# Substitutions in a nanobody against RelE

The target is the addiction module toxin RelE from Candidatus Woesearchaeota.

Target sequence: MVYFTDIQPTEHYLKEHEKDVTWDKVVEIIFTTKDPRKKGNRFEIEKHGYYVLFEIKNKVLYVINAKKL

Starting nanobody, numbered sequentially along the chain: QVQLVESGGGLVQAGGSLRLSCAASGATDSIGLMTWFRQAPGKEREFVAAVFVEDGRTTYLPSVKGRFTISRDNAKNTVYLQMSSLKPEDTAVYYCGGVPEDEDYLNLYPDYWGQGTQVTVSS

The two are predicted to dock like this:
Amino acid sequence: MVYFTDIQPTEHYLKEHEKDVTWDKVVEIIFTTKDPRKKGNRFEIEKHGYYVLFEIKNKVLYVINAKKL
Amino acid sequence: QVQLVESGGGLVQAGGSLRLSCAASGATDSIGLMTWFRQAPGKEREFVAAVFVEDGRTTYLPSVKGRFTISRDNAKNTVYLQMSSLKPEDTAVYYCGGVPEDEDYLNLYPDYWGQGTQVTVSS
């Protein structure tokens, strides 16, 4: 079973976080990470000094938050 | 086990085009995502493109979007990377990757890798 078949930024990420972590970097982090940590209905990645928070709905991965730690 | 074999690399001038192929064999029914990564000398392996086996949707490294196209021939278990408008910074070894479907955890990074094919873009 495939967890998702598309990846999209949320309006919140675009308004609040894209200036801090570009979409290029977010995509790189997501596709280079094994086993993101589950946080309720969402997933977290902490990698190379970056934080990414996302959820998966209807097989679409929605990026909610990204920041440099 | 899954075996992946890349082909189609070579030397090409800037602005040119190249098509890479990745033939998959073995237990390929277990693969949910086929990917291309690349690695330039002295750099980490970098995601380029992915195609989801279930519905054929694609995702790209944003900096190659519009220039590169990943596609899959379902009947042949072969994935392609059509590269156009090539730039010297696209020079790298390109690797095909296979991500197994896993029932226990979300995994987005390939477990299976090909040997790589060299792409060199000259100015």

All structures and binding outcomes here are computed predictions rather than measurements.

## Y105R

Q: In the binder's CDR3, Y105 rests against target D35. Is Y105R predicted to gain or lose affinity relative to the starting design?

A: Neither, so the starting design remains the incumbent, the best so far. R105 adds a salt bridge with target D35 and a backbone hydrogen bond to target Y3, but the cost of shedding water may offset them.

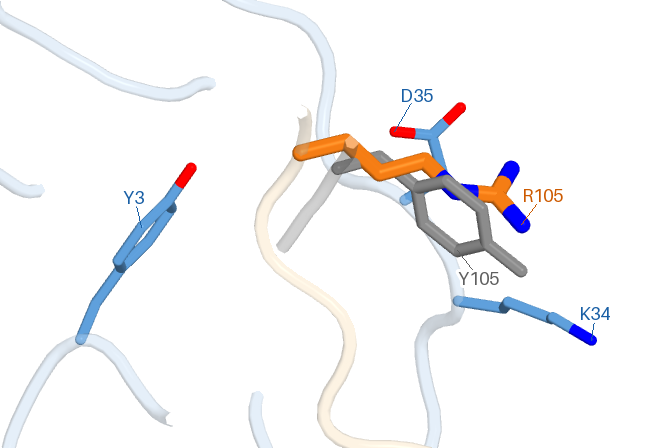
Y105R, with the old side chain gray, the new one orange and target Y3, K34 and D35 blue. Throughout, dashed lines are the polar contacts of just the one model drawn; some don't hold up in repeat predictions, and the text doesn't count them.

## L33I+F52H+L108I

Q: Binder L33 (CDR1) grazes target F31, F52 (CDR2) meets target V2, F4 and T5, and L108 (CDR3) meets target F4 and I30. Does L33I+F52H+L108I improve or worsen predicted binding?

A: It worsens it, and the variant cannot be placed reliably on the target. Disturbed hydrophobic packing is plausible, but no single substitution can be blamed.

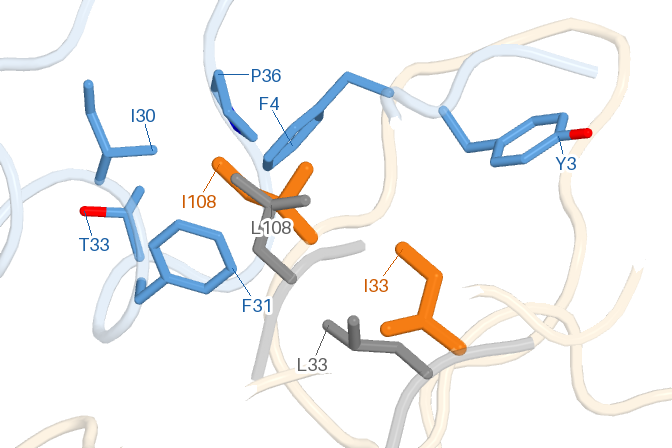
L108I and L33I with target F4, I30 and F31.

## R57S+Y105R+L108F

Q: Binder R57 (CDR2) touches target T5 and pairs with target D6, Y105 meets target D35, and L108 meets target F4 and I30. Is R57S+Y105R+L108F expected to bind better than the incumbent?

A: No, they are on par. S57 keeps target T5 but loses the salt bridge, R105 touches target D35, and F108 additionally reaches target F31. Gains and losses may cancel.

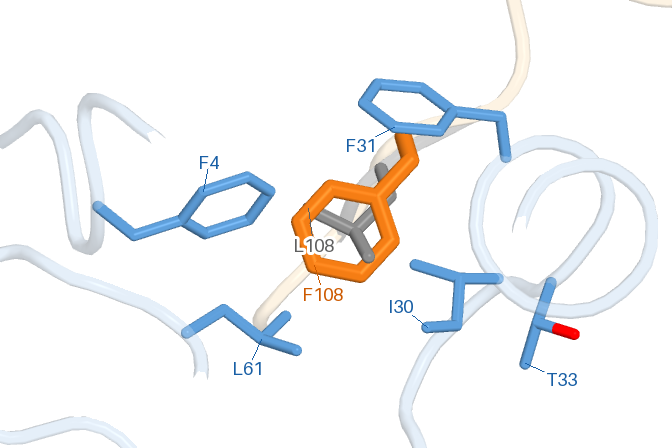
L108F with target F4, I30 and F31.

## L33G

Q: Binder L33 only brushes target F31. Does L33G gain or lose predicted affinity?

A: It loses affinity, and no dependable complex emerges. So light a contact hardly explains this; the leucine may instead support the binder's own loops.

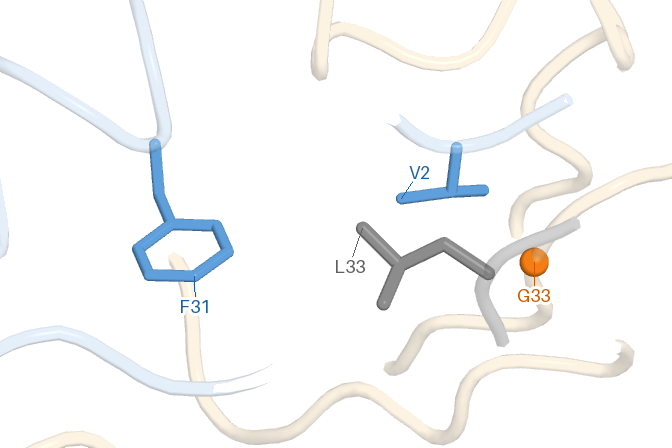
L33G with target V2 and F31.

## R57S+Y105R+L108Y

Q: Binder R57 contacts target T5 and D6, Y105 target D35, and L108 target F4 and I30. Does R57S+Y105R+L108Y improve or worsen modelled binding?

A: It improves it greatly, and all three substitutions enter the incumbent. Y108 lies against target F4 and F31 and hydrogen-bonds to the backbone of target V2. R105 pairs with target D35 and bonds backbone to backbone with target V2, while S57 touches target T5.

Only the hydroxyl at 108 separates this variant from the neutral R57S+Y105R+L108F. In this background it makes the difference, probably by anchoring the ring to the target's N-terminal backbone.

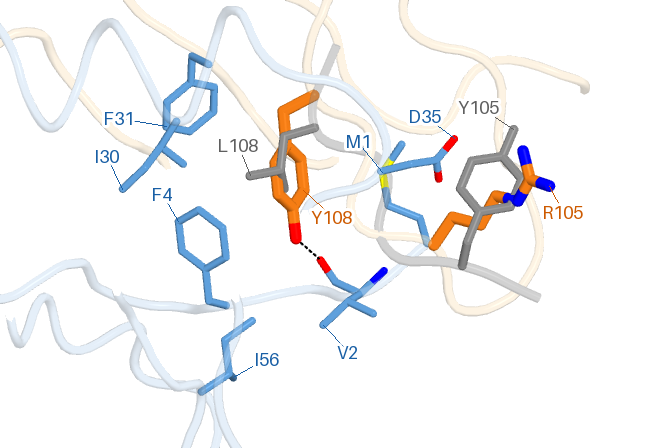
L108Y and Y105R with target V2, F4, F31 and D35.

## G32Y+T59N+R105K

Q: Binder G32 (CDR1) skims target M1 and Y3, T59 (CDR2) touches target F31, and R105 bonds with target V2 and D35. Is G32Y+T59N+R105K predicted to be the better binder?

A: No, it is far poorer. Y32 meets target M1 and N59 bonds to the backbone of target T5, but K105 merely touches target D35. Losing arginine's bonds may contribute, though the effects cannot be separated.

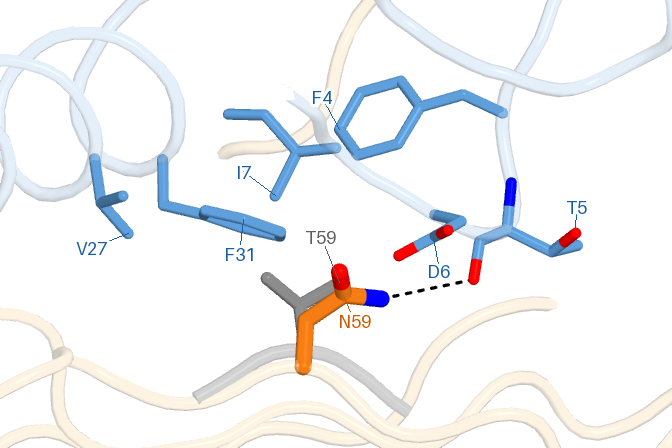
T59N with target T5 and F31.

## A50V

Q: Binder A50 (CDR2) sits against target F31. Does A50V gain or lose computed affinity?

A: It loses a great deal. V50 still touches target F31, but binder L33, F52 and V99 all lose target M1. The branched side chain may wedge a close-fitting interface apart.

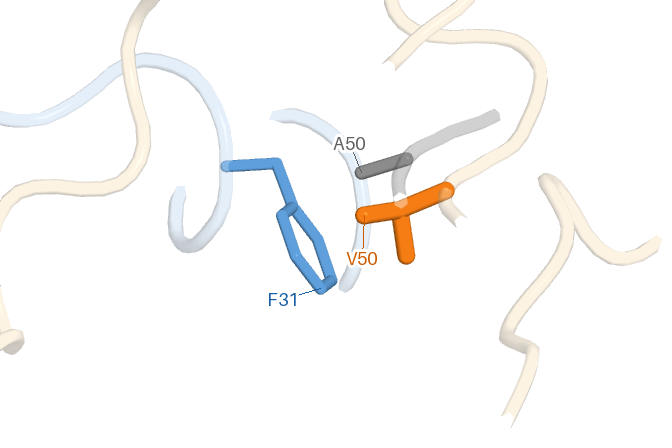
A50V with target F31.

## E101D

Q: Binder E101 (CDR3) hydrogen-bonds to target Y3 and the backbone of target M1. Does E101D improve or worsen predicted binding?

A: Neither; it looks neutral, and E101 stays. The shorter D101 keeps only the bond to target M1, while binder D55 picks up target Y3, perhaps compensating.

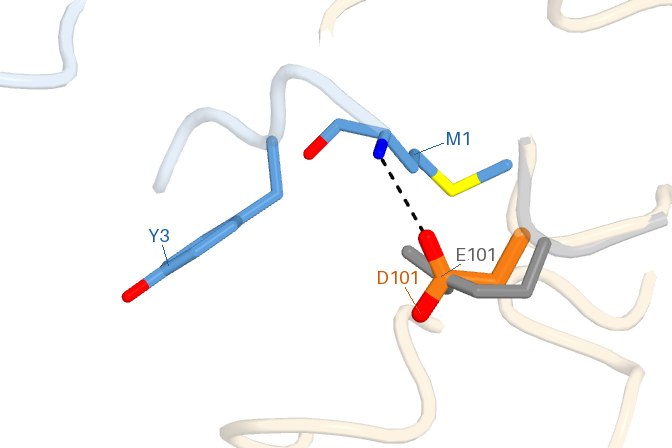
E101D with target M1 and Y3.

## R105Y+N107R+Y108K

Q: Binder R105 bonds with target V2 and D35, N107 touches target K34, and Y108 engages target V2, F4 and F31. Is R105Y+N107R+Y108K expected to outperform the incumbent?

A: No, it is far poorer, with no reliable binding orientation. Possible causes include placing lysine's charge in a hydrophobic patch and arginine's beside target K34.

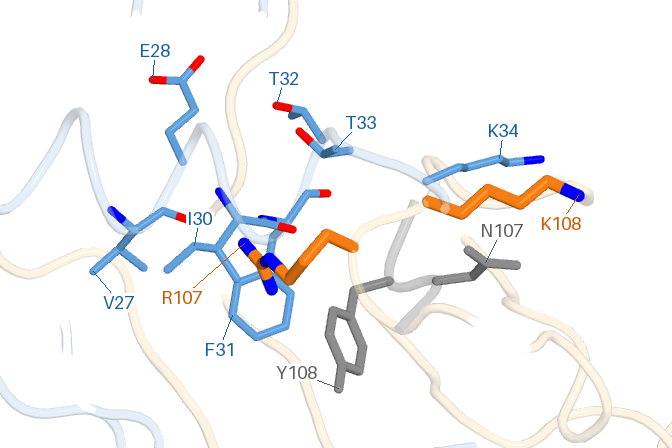
Y108K and N107R laid onto the earlier design's pose, with target I30, F31 and K34.

## D102N+Y108W+D111R

Q: In CDR3, D102 grazes target M1, Y108 engages target V2, F4 and F31, and D111 forms a salt bridge with target K34. Does D102N+Y108W+D111R gain or lose predicted affinity?

A: It loses heavily. N102 bonds backbone to backbone with target M1, and W108 keeps the bond to target V2 while reaching further hydrophobic residues. R111, however, has no stable contact. Charge reversal or tryptophan's bulk may outweigh the added packing.

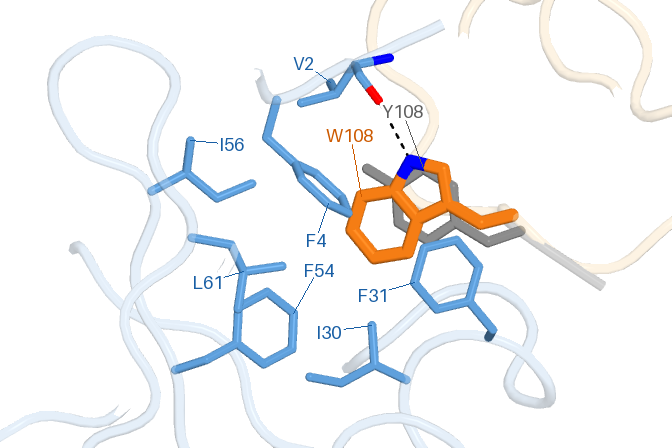
Y108W with target V2, F4, F31, F54 and I56.

## S57A+T59R+L106M

Q: Binder S57 touches target T5, T59 touches target F31, and L106 (CDR3) nestles among target V2, P36, F43, F54 and I56. Does S57A+T59R+L106M improve or worsen modelled binding?

A: It worsens it sharply, and the binder shifts. A57 touches target D6 and R59 forms a salt bridge with it, but M106 retains only target F43. The new charge pair may be a poor trade for that hydrophobic fit.

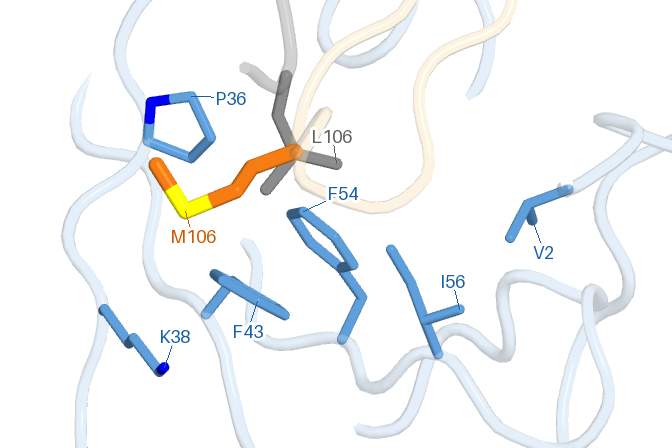
L106M with target P36, F43, F54 and I56.

## Y109W

Q: Binder Y109 (CDR3) lies along target T32 and K34. Is Y109W predicted to be the better binder?

A: No, it is much poorer. W109 keeps the same partners, but binder R105 and D111 lose their salt bridges to target D35 and K34, respectively. The larger ring may displace neighbouring parts of CDR3.

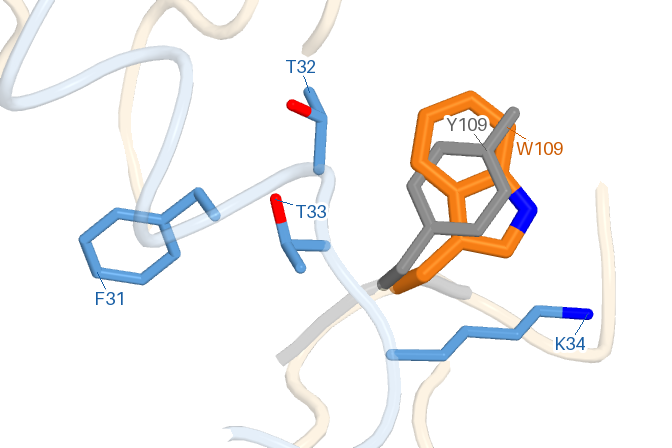
Y109W with target T32 and K34.

## N107S

Q: Binder N107 (CDR3) leans on target K34. Does N107S gain or lose computed affinity?

A: It gains affinity and joins the incumbent. S107 keeps target K34 and hydrogen-bonds to the backbone of target T33, which its short side chain probably suits better.

Elsewhere, framework F47 gains a backbone hydrogen bond to target E28 and Y108 meets target M1, while E101 and R105 lose their bonds to the backbone of target M1 and V2.

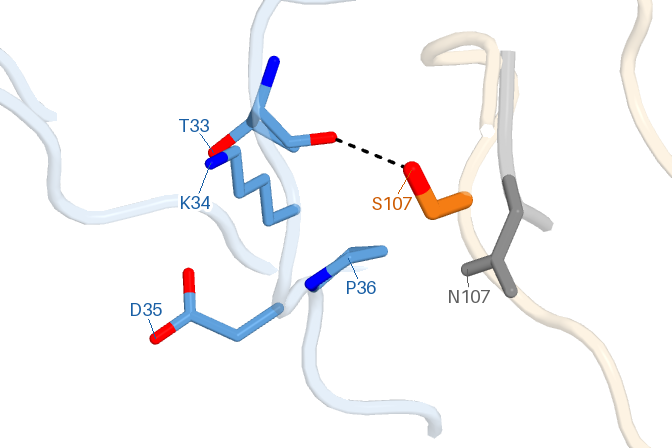
N107S with target T33 and K34.

## F52M+L106I+Y108P

Q: Binder F52 now covers target M1, Y3 and F4, L106 meets target P36 and K38, and Y108 engages target M1, V2, F4 and F31. Does F52M+L106I+Y108P improve or worsen predicted binding?

A: It worsens it greatly. I106 reaches more hydrophobic residues, but M52 retains only target M1, and P108 loses target M1 and the bond to target V2. Removing aromatic rings and constraining the loop with proline may both hurt.

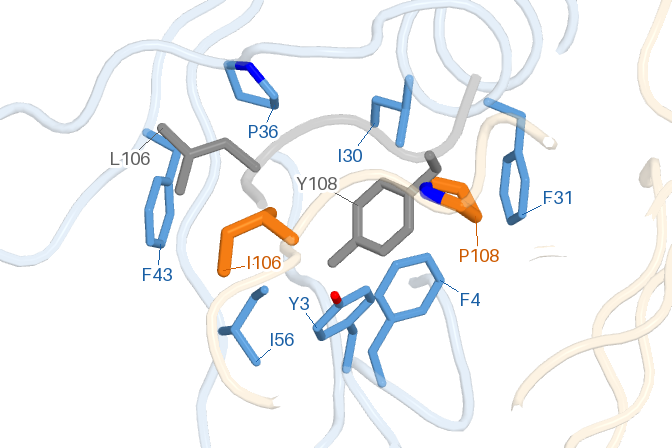
L106I and Y108P with target F4, F31, P36 and F43.

## E54L+L106I+Y109I

Q: Binder E54 (CDR2) hydrogen-bonds to target Y3, L106 meets target P36 and K38, and Y109 meets target T32 and K34. Is E54L+L106I+Y109I expected to bind better?

A: No, it is far poorer. Both isoleucines find packing partners, but L54 scarcely reaches target Y3, and S107 loses its bond to target T33. The lost hydrogen bonds may matter more than the new packing.

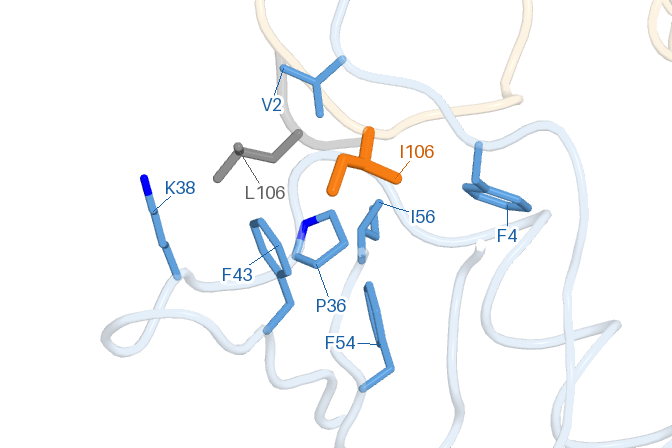
L106I with target V2, P36, F43 and I56.

## R105K

Q: Binder R105 now only skims target M1 and V2. Does R105K gain or lose predicted affinity?

A: It loses a great deal despite keeping the charge. K105's faint contacts with target M1 and D35 do not explain this. S107 loses its bond to target T33 and Y108 loses target M1, suggesting an indirect effect on loop shape.

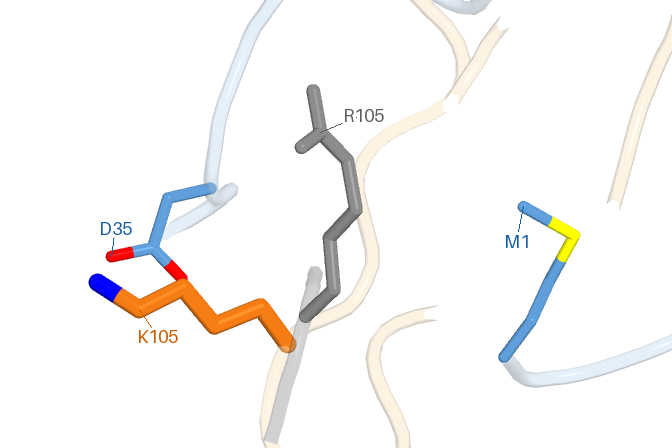
R105K with target M1 and D35.

## L106E

Q: Binder L106 rests on target P36 and K38. Does L106E improve or worsen modelled binding?

A: It worsens it severely, despite new backbone bonds nearby. E106 touches target F43 and forms no salt bridge with target K38, probably leaving an unpaired charge against hydrophobic surface.

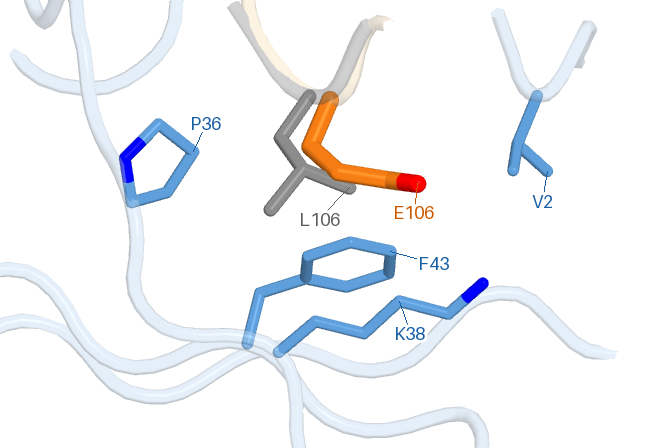
L106E with target P36, K38 and F43.

## What this target wants

The best design overall is R57S+Y105R+N107S+L108Y, predicted to bind far better than the start, with a confidently modelled interface.

Final sequence: QVQLVESGGGLVQAGGSLRLSCAASGATDSIGLMTWFRQAPGKEREFVAAVFVEDGSTTYLPSVKGRFTISRDNAKNTVYLQMSSLKPEDTAVYYCGGVPEDEDRLSYYPDYWGQGTQVTVSS

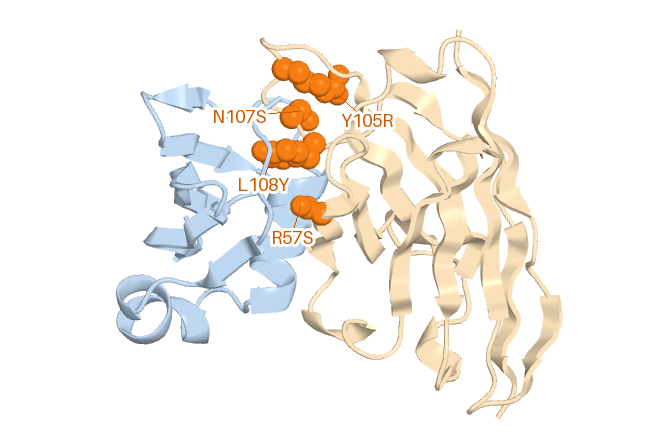
The final complex, with the target pale blue, the binder pale orange and the substituted side chains as orange spheres.

The predictions favor a CDR3 that combines hydrophobic packing with hydrogen bonds to the target's backbone. The clearest preferences are tyrosine at 108, which covers target F4 and F31 while bonding to target V2, and serine at 107, which bonds to target T33. Around them, the predictions favor arginine over lysine at 105, leucine over glutamate at 106 and tyrosine over tryptophan at 109.

Outside CDR3, they favor a small alanine at 50 against target F31, and leucine over glycine at 33. Aromatic F52 and polar E54 engage the target's N-terminal loop, and framework F47 and P62 meet the helix around target V27, though none is tested alone. Binder position 101 accepts either acidic residue, and the salt bridge from 57 appears dispensable.

The predictions argue against extra bulk at 50 or 109, negative charge at 106 and, less certainly, any replacement of Y108. Added contacts alone are a poor guide, since several variants gain them locally while losing others across the interface.